How do you grip a surface where oily side chains sit among carboxylates? That was the problem posed by this ankyrin repeat domain-containing protein from Helicobacter apodemus: a binder had to cover hydrophobic patches without stranding the charges around them. The structures and outcomes here were all model predictions, and experiments might tell a different story.

Target: MNFYENDCFDEKISKEELKVAIENRDNEFVIDFLEFNKHIGWNKSDFIELKECAENCNNKEIIEAINNSGLIE

Starting nanobody: QVQLQESGGGLVQPGGSLRLSCSASGSISGISRLGWYRQALGKQRELVANIAFSGRINYIDSVKGRFTISRDNAKNMVYLQMNSLKPEDTAVYFCNARTASLRPGVGPQDYWGQGTQVTVSS

The predicted pose of the binder on its target:
């Protein structure tokens, strides 16, 4: 996927890819995605799943980022 | 594989300006950040500026207000406009692309260009 290409809304980062990034501790990328997500149309339950993934792998930075994001409210 | 090619370096007097360009080619999917690092003689390579896929921009303090990073996604280009150049800005400048960690067991990867020399002296 190339998120700098034209029409980036037609190519989406999958929920499974985001879970891998969380598990791999690519936290800078995950946080950048959380800031950008309004263009992708994810829903609340998707972000709850990401938080559960972060909890399961003890990624405290991402748990906090999701809690502070307003995306699961 | 990402391939990066810098251009725009040269010799300039203090107070002058240069614009660096970097073209990205090859397998450019999955890039999370594009940026510029520099390495002065006898020093370690240091971040100068980067821009995330989200649009977030970071600069080191010593260049804030003087340097501007920008991108052209249609052309896969990133630029560094350097104004009010000082002798301490003298370095080899490297374009960098960092990929997101989207596969199990594969961490973020950094790709580098060959570098372009910037020299600021009277």
């Amino acid at each position: 996927m190339n998120f700098y290409e034209n029409d980036c809304f037609d190519e989406k980062i999958s929920k499974e890819e985001l879970k891998v990034a969380i598990e791999n501790r690519d936290n800078e990328f995950v946080i950048d995605f959380l800031e950008f997500n309004k263009h992708i149309g994810w829903n609340k339950s998707d972000f709850i799943e990401l938080k559960e993934c972060a909890e399961n792998c003890n990624n405290k930075e991402i748990i906090e980022a999701i809690n502070n994001s307003g995306l699961i409210e | 594989q990402v391939q990066l090619q810098e251009s725009g370096g040269g010799l300039v007097q203090p107070g002058g300006s240069l614009r660096l360009s970097c073209s990205a080619s090859g397998s450019i999917s999955g890039i999370s950040r594009l940026g510029w690092y520099r390495q002065a003689l006898g020093k370690q390579r240091e971040l100068v500026a980067n821009i995330a896929f989200s649009g977030r921009i970071n600069y080191i303090d010593s260049v804030k207000g003087r340097f501007t990073i920008s991108r052209d996604n249609a052309k896969n280009m990133v630029y560094l406009q350097m104004n009010s150049l000082k002798p301490e800005d003298t370095a080899v400048y490297f374009c960098n692309a960092r990929t997101a960690s989207l596969r199990p067991g594969v961490g973020p990867q950094d790709y580098w260009g060959q570098g372009t020399q910037v020299t600021v002296s009277s």

Numbering runs sequentially along each chain, with no antibody scheme. Each mutant was built on the reference, the best design up to that point, and compared with it. Replacements were always in the binder.

## Mutant 1

My read on R33->K/I51->L/R56->G/G105->V was a large predicted loss of affinity. R33 in CDR1 had formed salt bridges with target E28 and D32, and R56 in CDR2 with target E35. Positions 51 and 105 had made little contact. No reliable pose emerged, plausibly because shortening one cation and deleting another weakened the charge pairing.

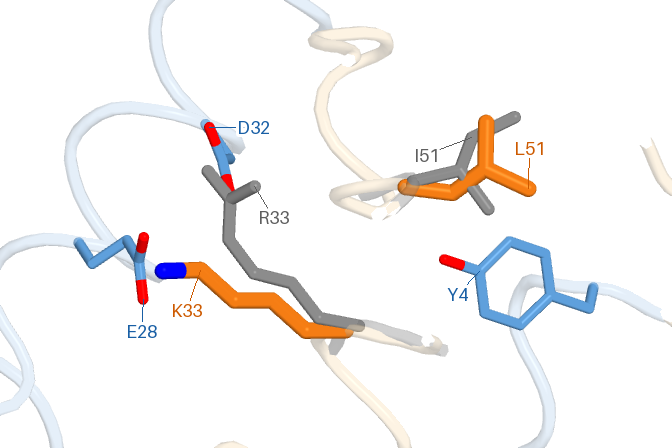
R33->K/I51->L near target Y4, E28 and D32, with old side chains gray, new ones orange and target residues blue. Here and below, any dashes link polar atoms that lie close in one sampled model; a bond that most other predictions lack is treated as absent in the text.

## Mutant 2

The modeled complex suggested that I28->Q/G30->K/G107->P greatly loosened binding. Only I28, in CDR1, had held a steady contact, resting against target N2. The mutant could not be placed with confidence, leaving the cause unclear.

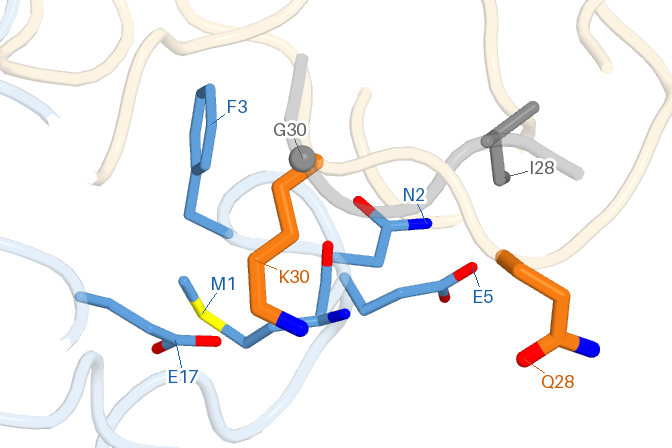
I28->Q/G30->K beside target N2, F3, E5 and E17.

## Mutant 3

For R33->D/I51->T/P104->G, the prediction was a far looser binder, with no dependable pose. Aspartate put a negative charge where arginine had paired with target E28 and D32, which probably caused repulsion. Glycine also removed the CDR3 proline ring that had lain against target V20.

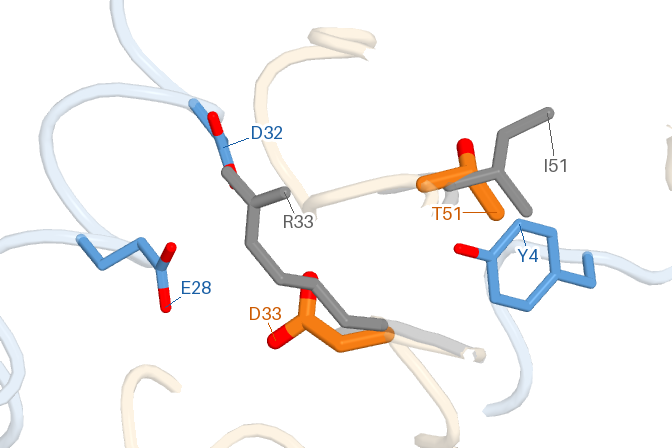
R33->D/I51->T near target Y4, E28 and D32.

## Mutant 4

With I28->Q/P108->A in place, the binder was predicted to badly underperform the reference. I28 had touched target N2, and P108 in CDR3 had leaned on target D26. Without a credible pose, I could not tell what became of either contact.

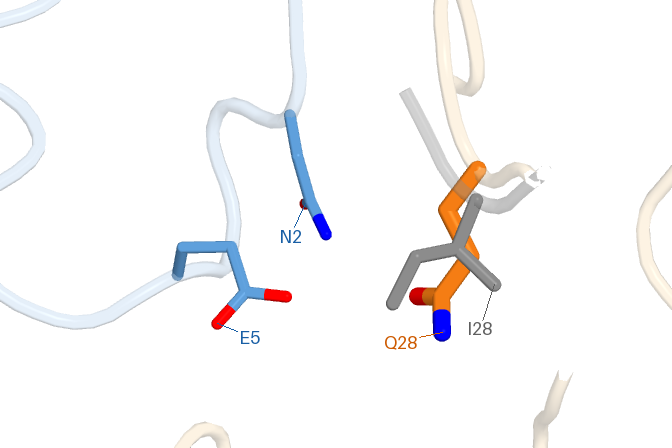
I28->Q beside target N2 and E5.

## Mutant 5

With I28->Q/G30->K introduced, predicted affinity fell sharply, and the pose was again unresolved. So the proline in mutant 2 was not needed for that loss. Q28 was common to mutants 2, 4 and 5, but was never tested alone.

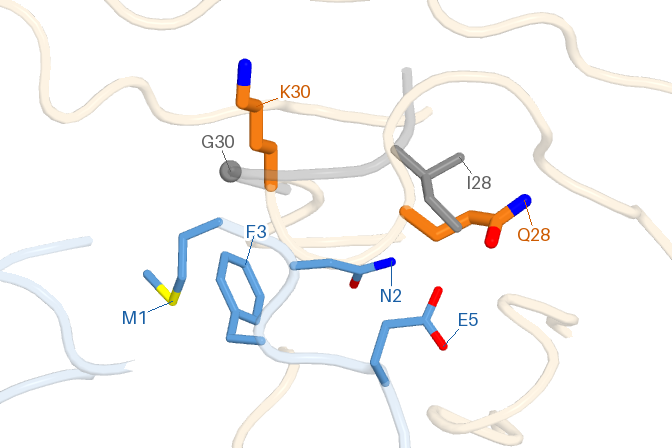
I28->Q/G30->K near target M1, N2, F3 and E5.

## Mutant 6

When I28->L/A52->L/R103->I was introduced, the modeled complex was tighter, and this became the reference. L52 in CDR2 packed against target D32, which alanine had only grazed. L28 let go of target N2, while I103 kept the hydrogen bond to target N24, a backbone interaction that needed no arginine.

The binder also shifted. Its G30 and S54 backbones gained hydrogen bonds to target E11 and D32, respectively, and F53 traded target F33 for I13. R33 lost its bridge to target D32, and I31 left target F3. The gain may have come from this reseating as a whole.

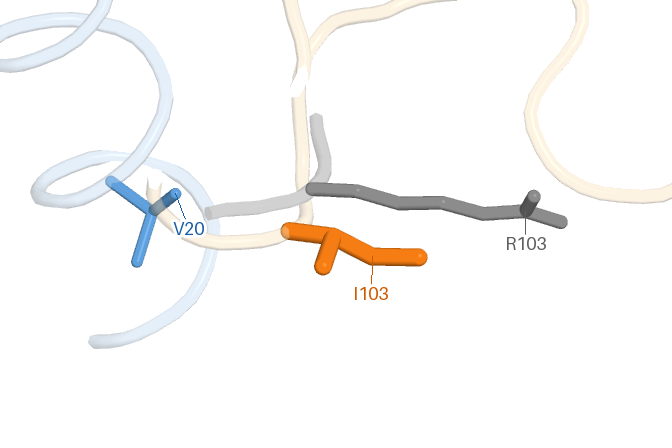
R103->I beside target V20.

## Mutant 7

I read L52->I/F53->W as a large drop in predicted affinity. I52 still met target D32. W53 kept phenylalanine's contacts with target F9, I13, F29 and K38, but exchanged E11 for F33. The pose moved, and binder R98 gained a salt bridge to target E28. These contacts hardly explained the drop, though the bulkier ring or branched isoleucine may have fitted poorly.

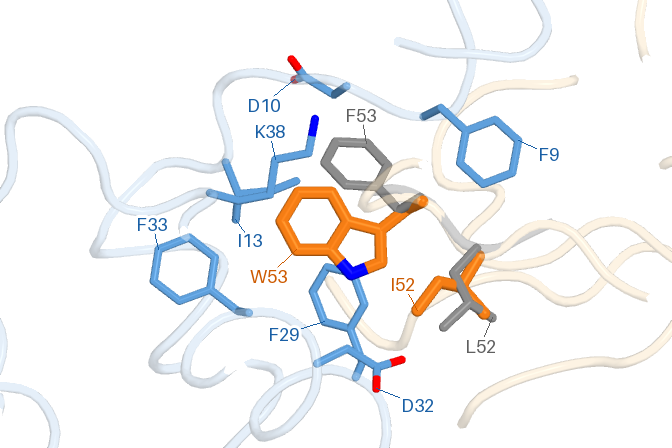
L52->I/F53->W among target F9, I13, F29, D32 and F33.

## Mutant 8

Modeling suggested that S29->K/I103->H left binding about the same, so the reference stayed. K29 bridged to target E17, where serine had only brushed E11, and H103 retained the backbone bond to target N24. However, the pose shifted, breaking hydrogen bonds from binder G30 to target E11 and binder G105 to target N24. Gains and losses perhaps canceled.

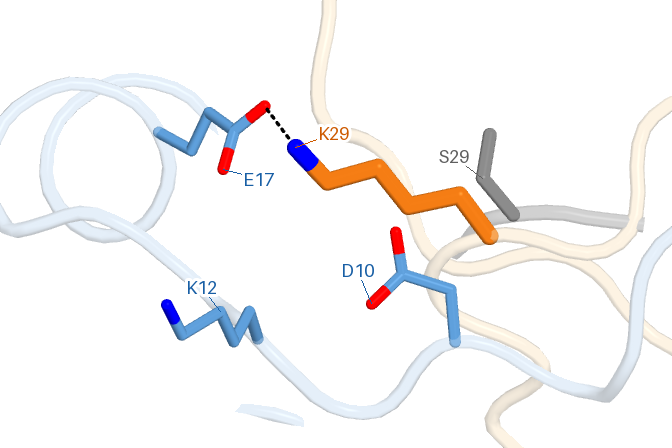
S29->K near target D10, K12 and E17.

## Mutant 9

F53->W/S54->W/G55->N gave a binder predicted to be much looser. In a shifted pose, W53 kept only target I13 and F29. W54 still touched target F36 but lost serine's hydrogen bonds to D32, and N55 found no steady partner. Binder R71 also came off target F9. Two tryptophans probably crowded this CDR2 turn.

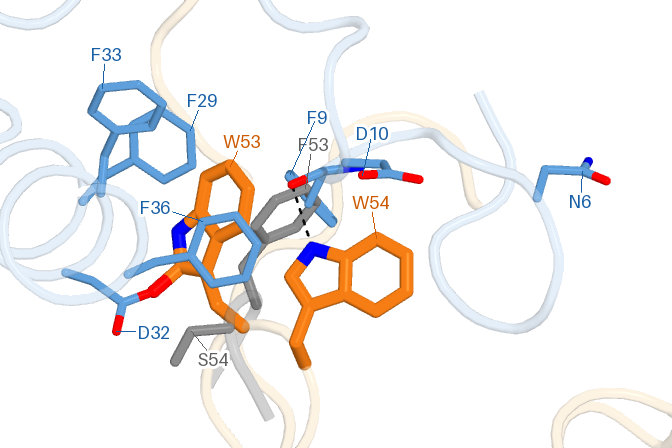
F53->W/S54->W near target F9, F29, D32 and F36.

## Mutant 10

With G30->K/P108->A in place, the binder outperformed the reference in prediction and replaced it. Glycine had offered a backbone bond to target E11. Lysine instead bridged target D10 and E17, hydrogen-bonded to the K12 backbone and lay along I13. Binder I31 gained packing on target C8, while A108 scarcely reached target D26.

Lysine's greasy stem and charged tip suited this mixed patch, making it the likelier contributor. Both replacements had appeared in losing mutants alongside Q28, before the pose shifted, so context apparently mattered.

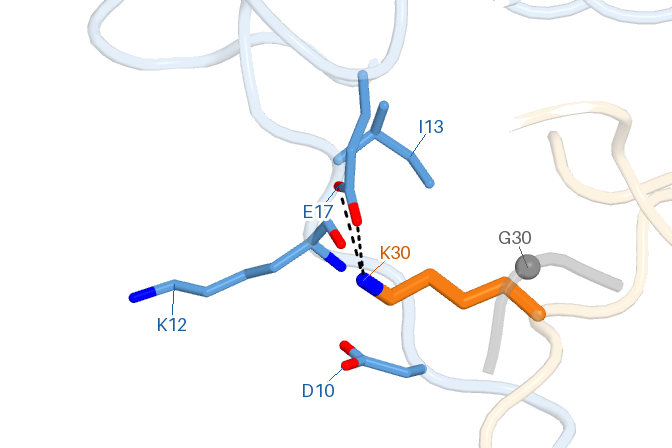
G30->K among target D10, K12, I13 and E17.

## Mutant 11

With K30->V/L52->N/F53->I/L102->M introduced, computed affinity fell steeply. V30 touched target I13 and F29 but could not keep lysine's salt bridges. I53 held target F29 but moved from D10, E11 and I13 toward F9 and F33. N52 added a hydrogen bond to target D32, while binder S54 lost its own. M102 preserved leucine's contacts. I suspect the lost charge pairs and aromatic ring mattered most.

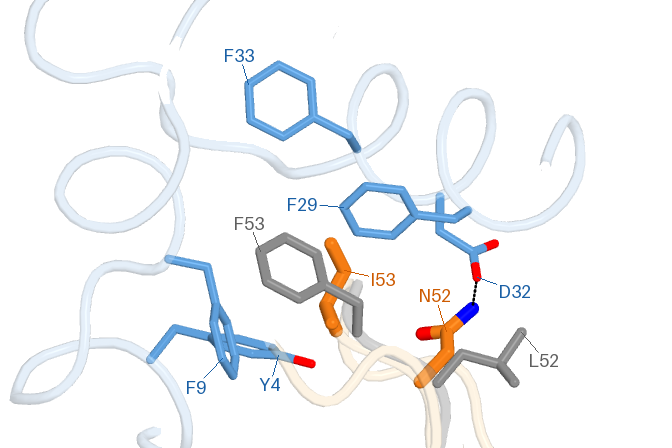
L52->N/F53->I near target F9, F29, D32 and F33.

## Mutant 12

When S27->P/S29->Q/I31->N/P104->E was introduced, the predicted complex was far weaker and had no trustworthy pose. Neither serine had held a steady contact, but I31 had packed and backbone-bonded with target C8, and P104 had covered target V20. Making both polar plausibly cost hydrophobic contact.

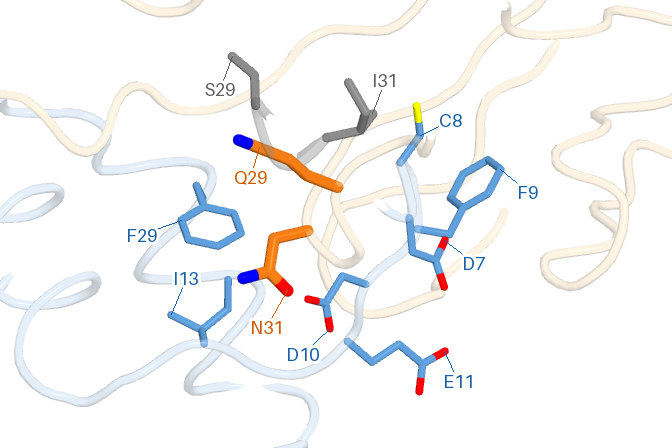
S29->Q/I31->N near target C8, F9, D10 and E11.

## Mutant 13

My take on L34->G/F53->D was a heavy loss in predicted affinity, with no settled pose. L34 had rested on target F9, and F53 on target D10, E11, I13 and F29. Glycine removed a packing side chain, while aspartate probably put charge against both grease and other acids.

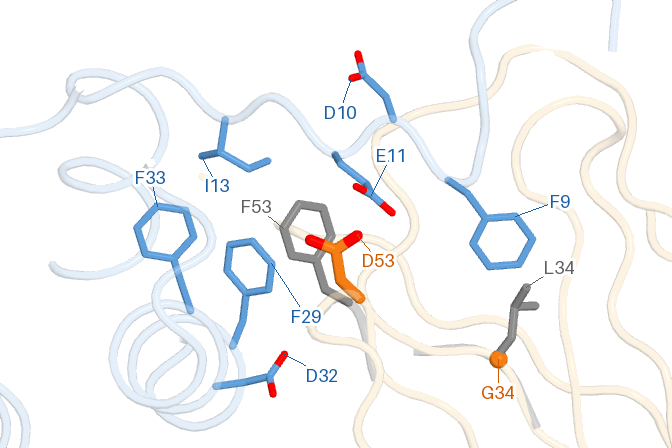
L34->G/F53->D near target F9, D10, E11, I13 and F29.

## Mutant 14

The model suggested that I31->Y/L102->F loosened binding drastically. I31 had fitted against target C8, and L102 in CDR3 against target E17 and F29. Aromatic rings may have been too large for these spots, though no reliable pose was available to check.

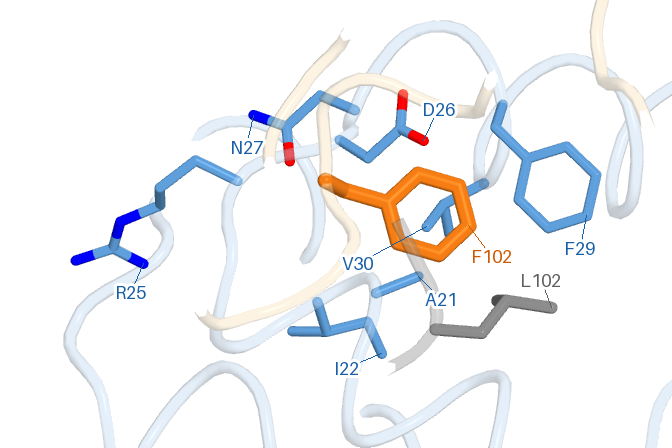
L102->F near target A21, D26, F29 and V30.

## Mutant 15

For L102->D/P104->Q, the forecast was much looser binding, without a convincing pose. Aspartate replaced the leucine lying against target E17 and F29, likely repelling the first and covering the second poorly. Glutamine removed the proline over target V20.

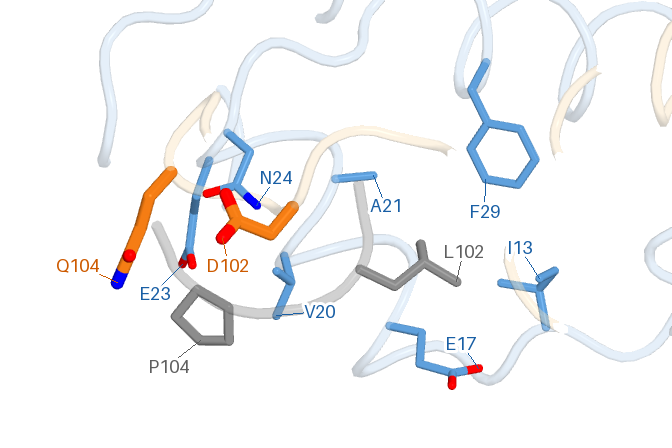
L102->D/P104->Q near target E17, V20, N24 and F29.

## Mutant 16

With S32->P/S101->H/G105->A in place, the binder was predicted to fall far short of the reference, and its pose was uncertain. S32 had touched target F29, S101 had hydrogen-bonded to target N24 and D26, and the G105 backbone to N24. Larger or stiffer residues may have disrupted these close approaches.

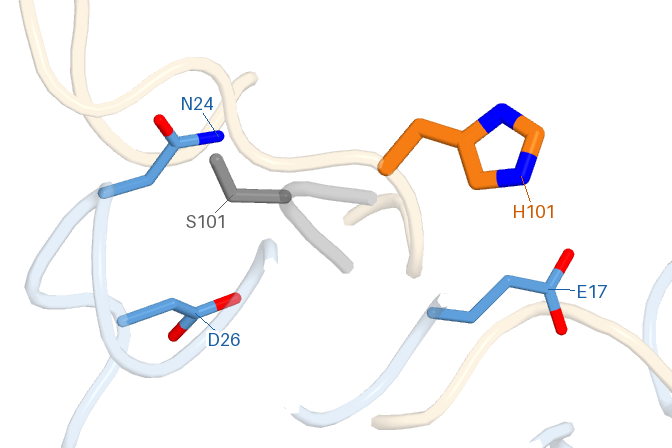
S101->H near target E17, N24 and D26.

## Mutant 17

With L28->Q/L52->F/G55->Q/G107->P introduced, predicted affinity rose, giving a new reference. F52 packed on target D32 as leucine had, and the other three positions still lacked steady contacts. Q28 was thus tolerated here.

Elsewhere, binder R56 switched its salt bridge from target E35 to D32, R98 bridged target E28, and R33 packed against E28. Backbone bonds from binder F53 to target D32 and binder V106 to target N24 disappeared. The benefit may have been indirect, through loop shape, and no single replacement could be credited.

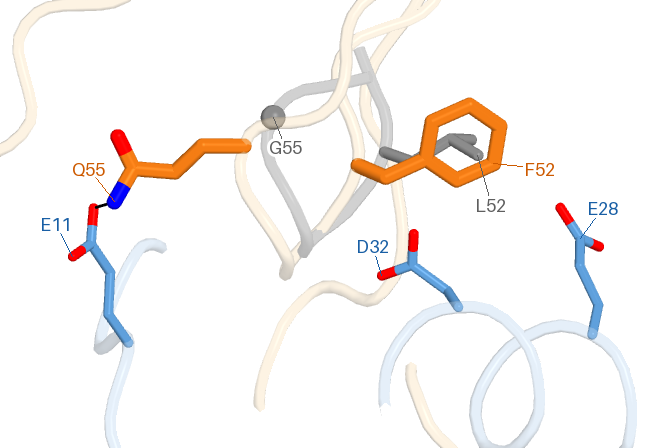
L52->F/G55->Q near target E11, E28 and D32.

## What the target wanted

Mutant 17 was the best overall, predicted to bind far better than the start, with a confidently modeled interface. It carried I28->Q/G30->K/A52->F/G55->Q/R103->I/G107->P/P108->A.

Final sequence: QVQLQESGGGLVQPGGSLRLSCSASGSQSKISRLGWYRQALGKQRELVANIFFSQRINYIDSVKGRFTISRDNAKNMVYLQMNSLKPEDTAVYFCNARTASLIPGVPAQDYWGQGTQVTVSS

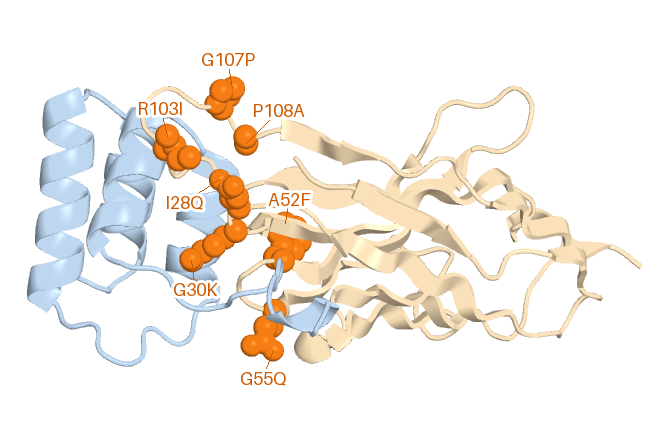
The final complex, with the target pale blue, the binder pale orange and side chains changed from the start as orange spheres.

The predictions favored a hydrophobic center: binder F53 and L102 over target I13 and F29, L34 on target F9, and P104 on target V20. Leucine or phenylalanine at binder position 52 suited packing against target D32.

Around that center, they favored long cations: K30 for target D10 and E17, R33 and R98 for target E28, R56 for target D32, and framework R71 for target E11. Small residues supplied close hydrogen bonds, from S54 to target D32 and from S101 and G105 to target N24. Position 103 bonded through its backbone and accepted varied side chains.

Since replacements always came in groups, the warnings were tentative. The predictions disfavored acids at binder positions 33, 53 and 102, tryptophan at 53 or 54, aromatic bulk at 31 or 102, and giving up P104.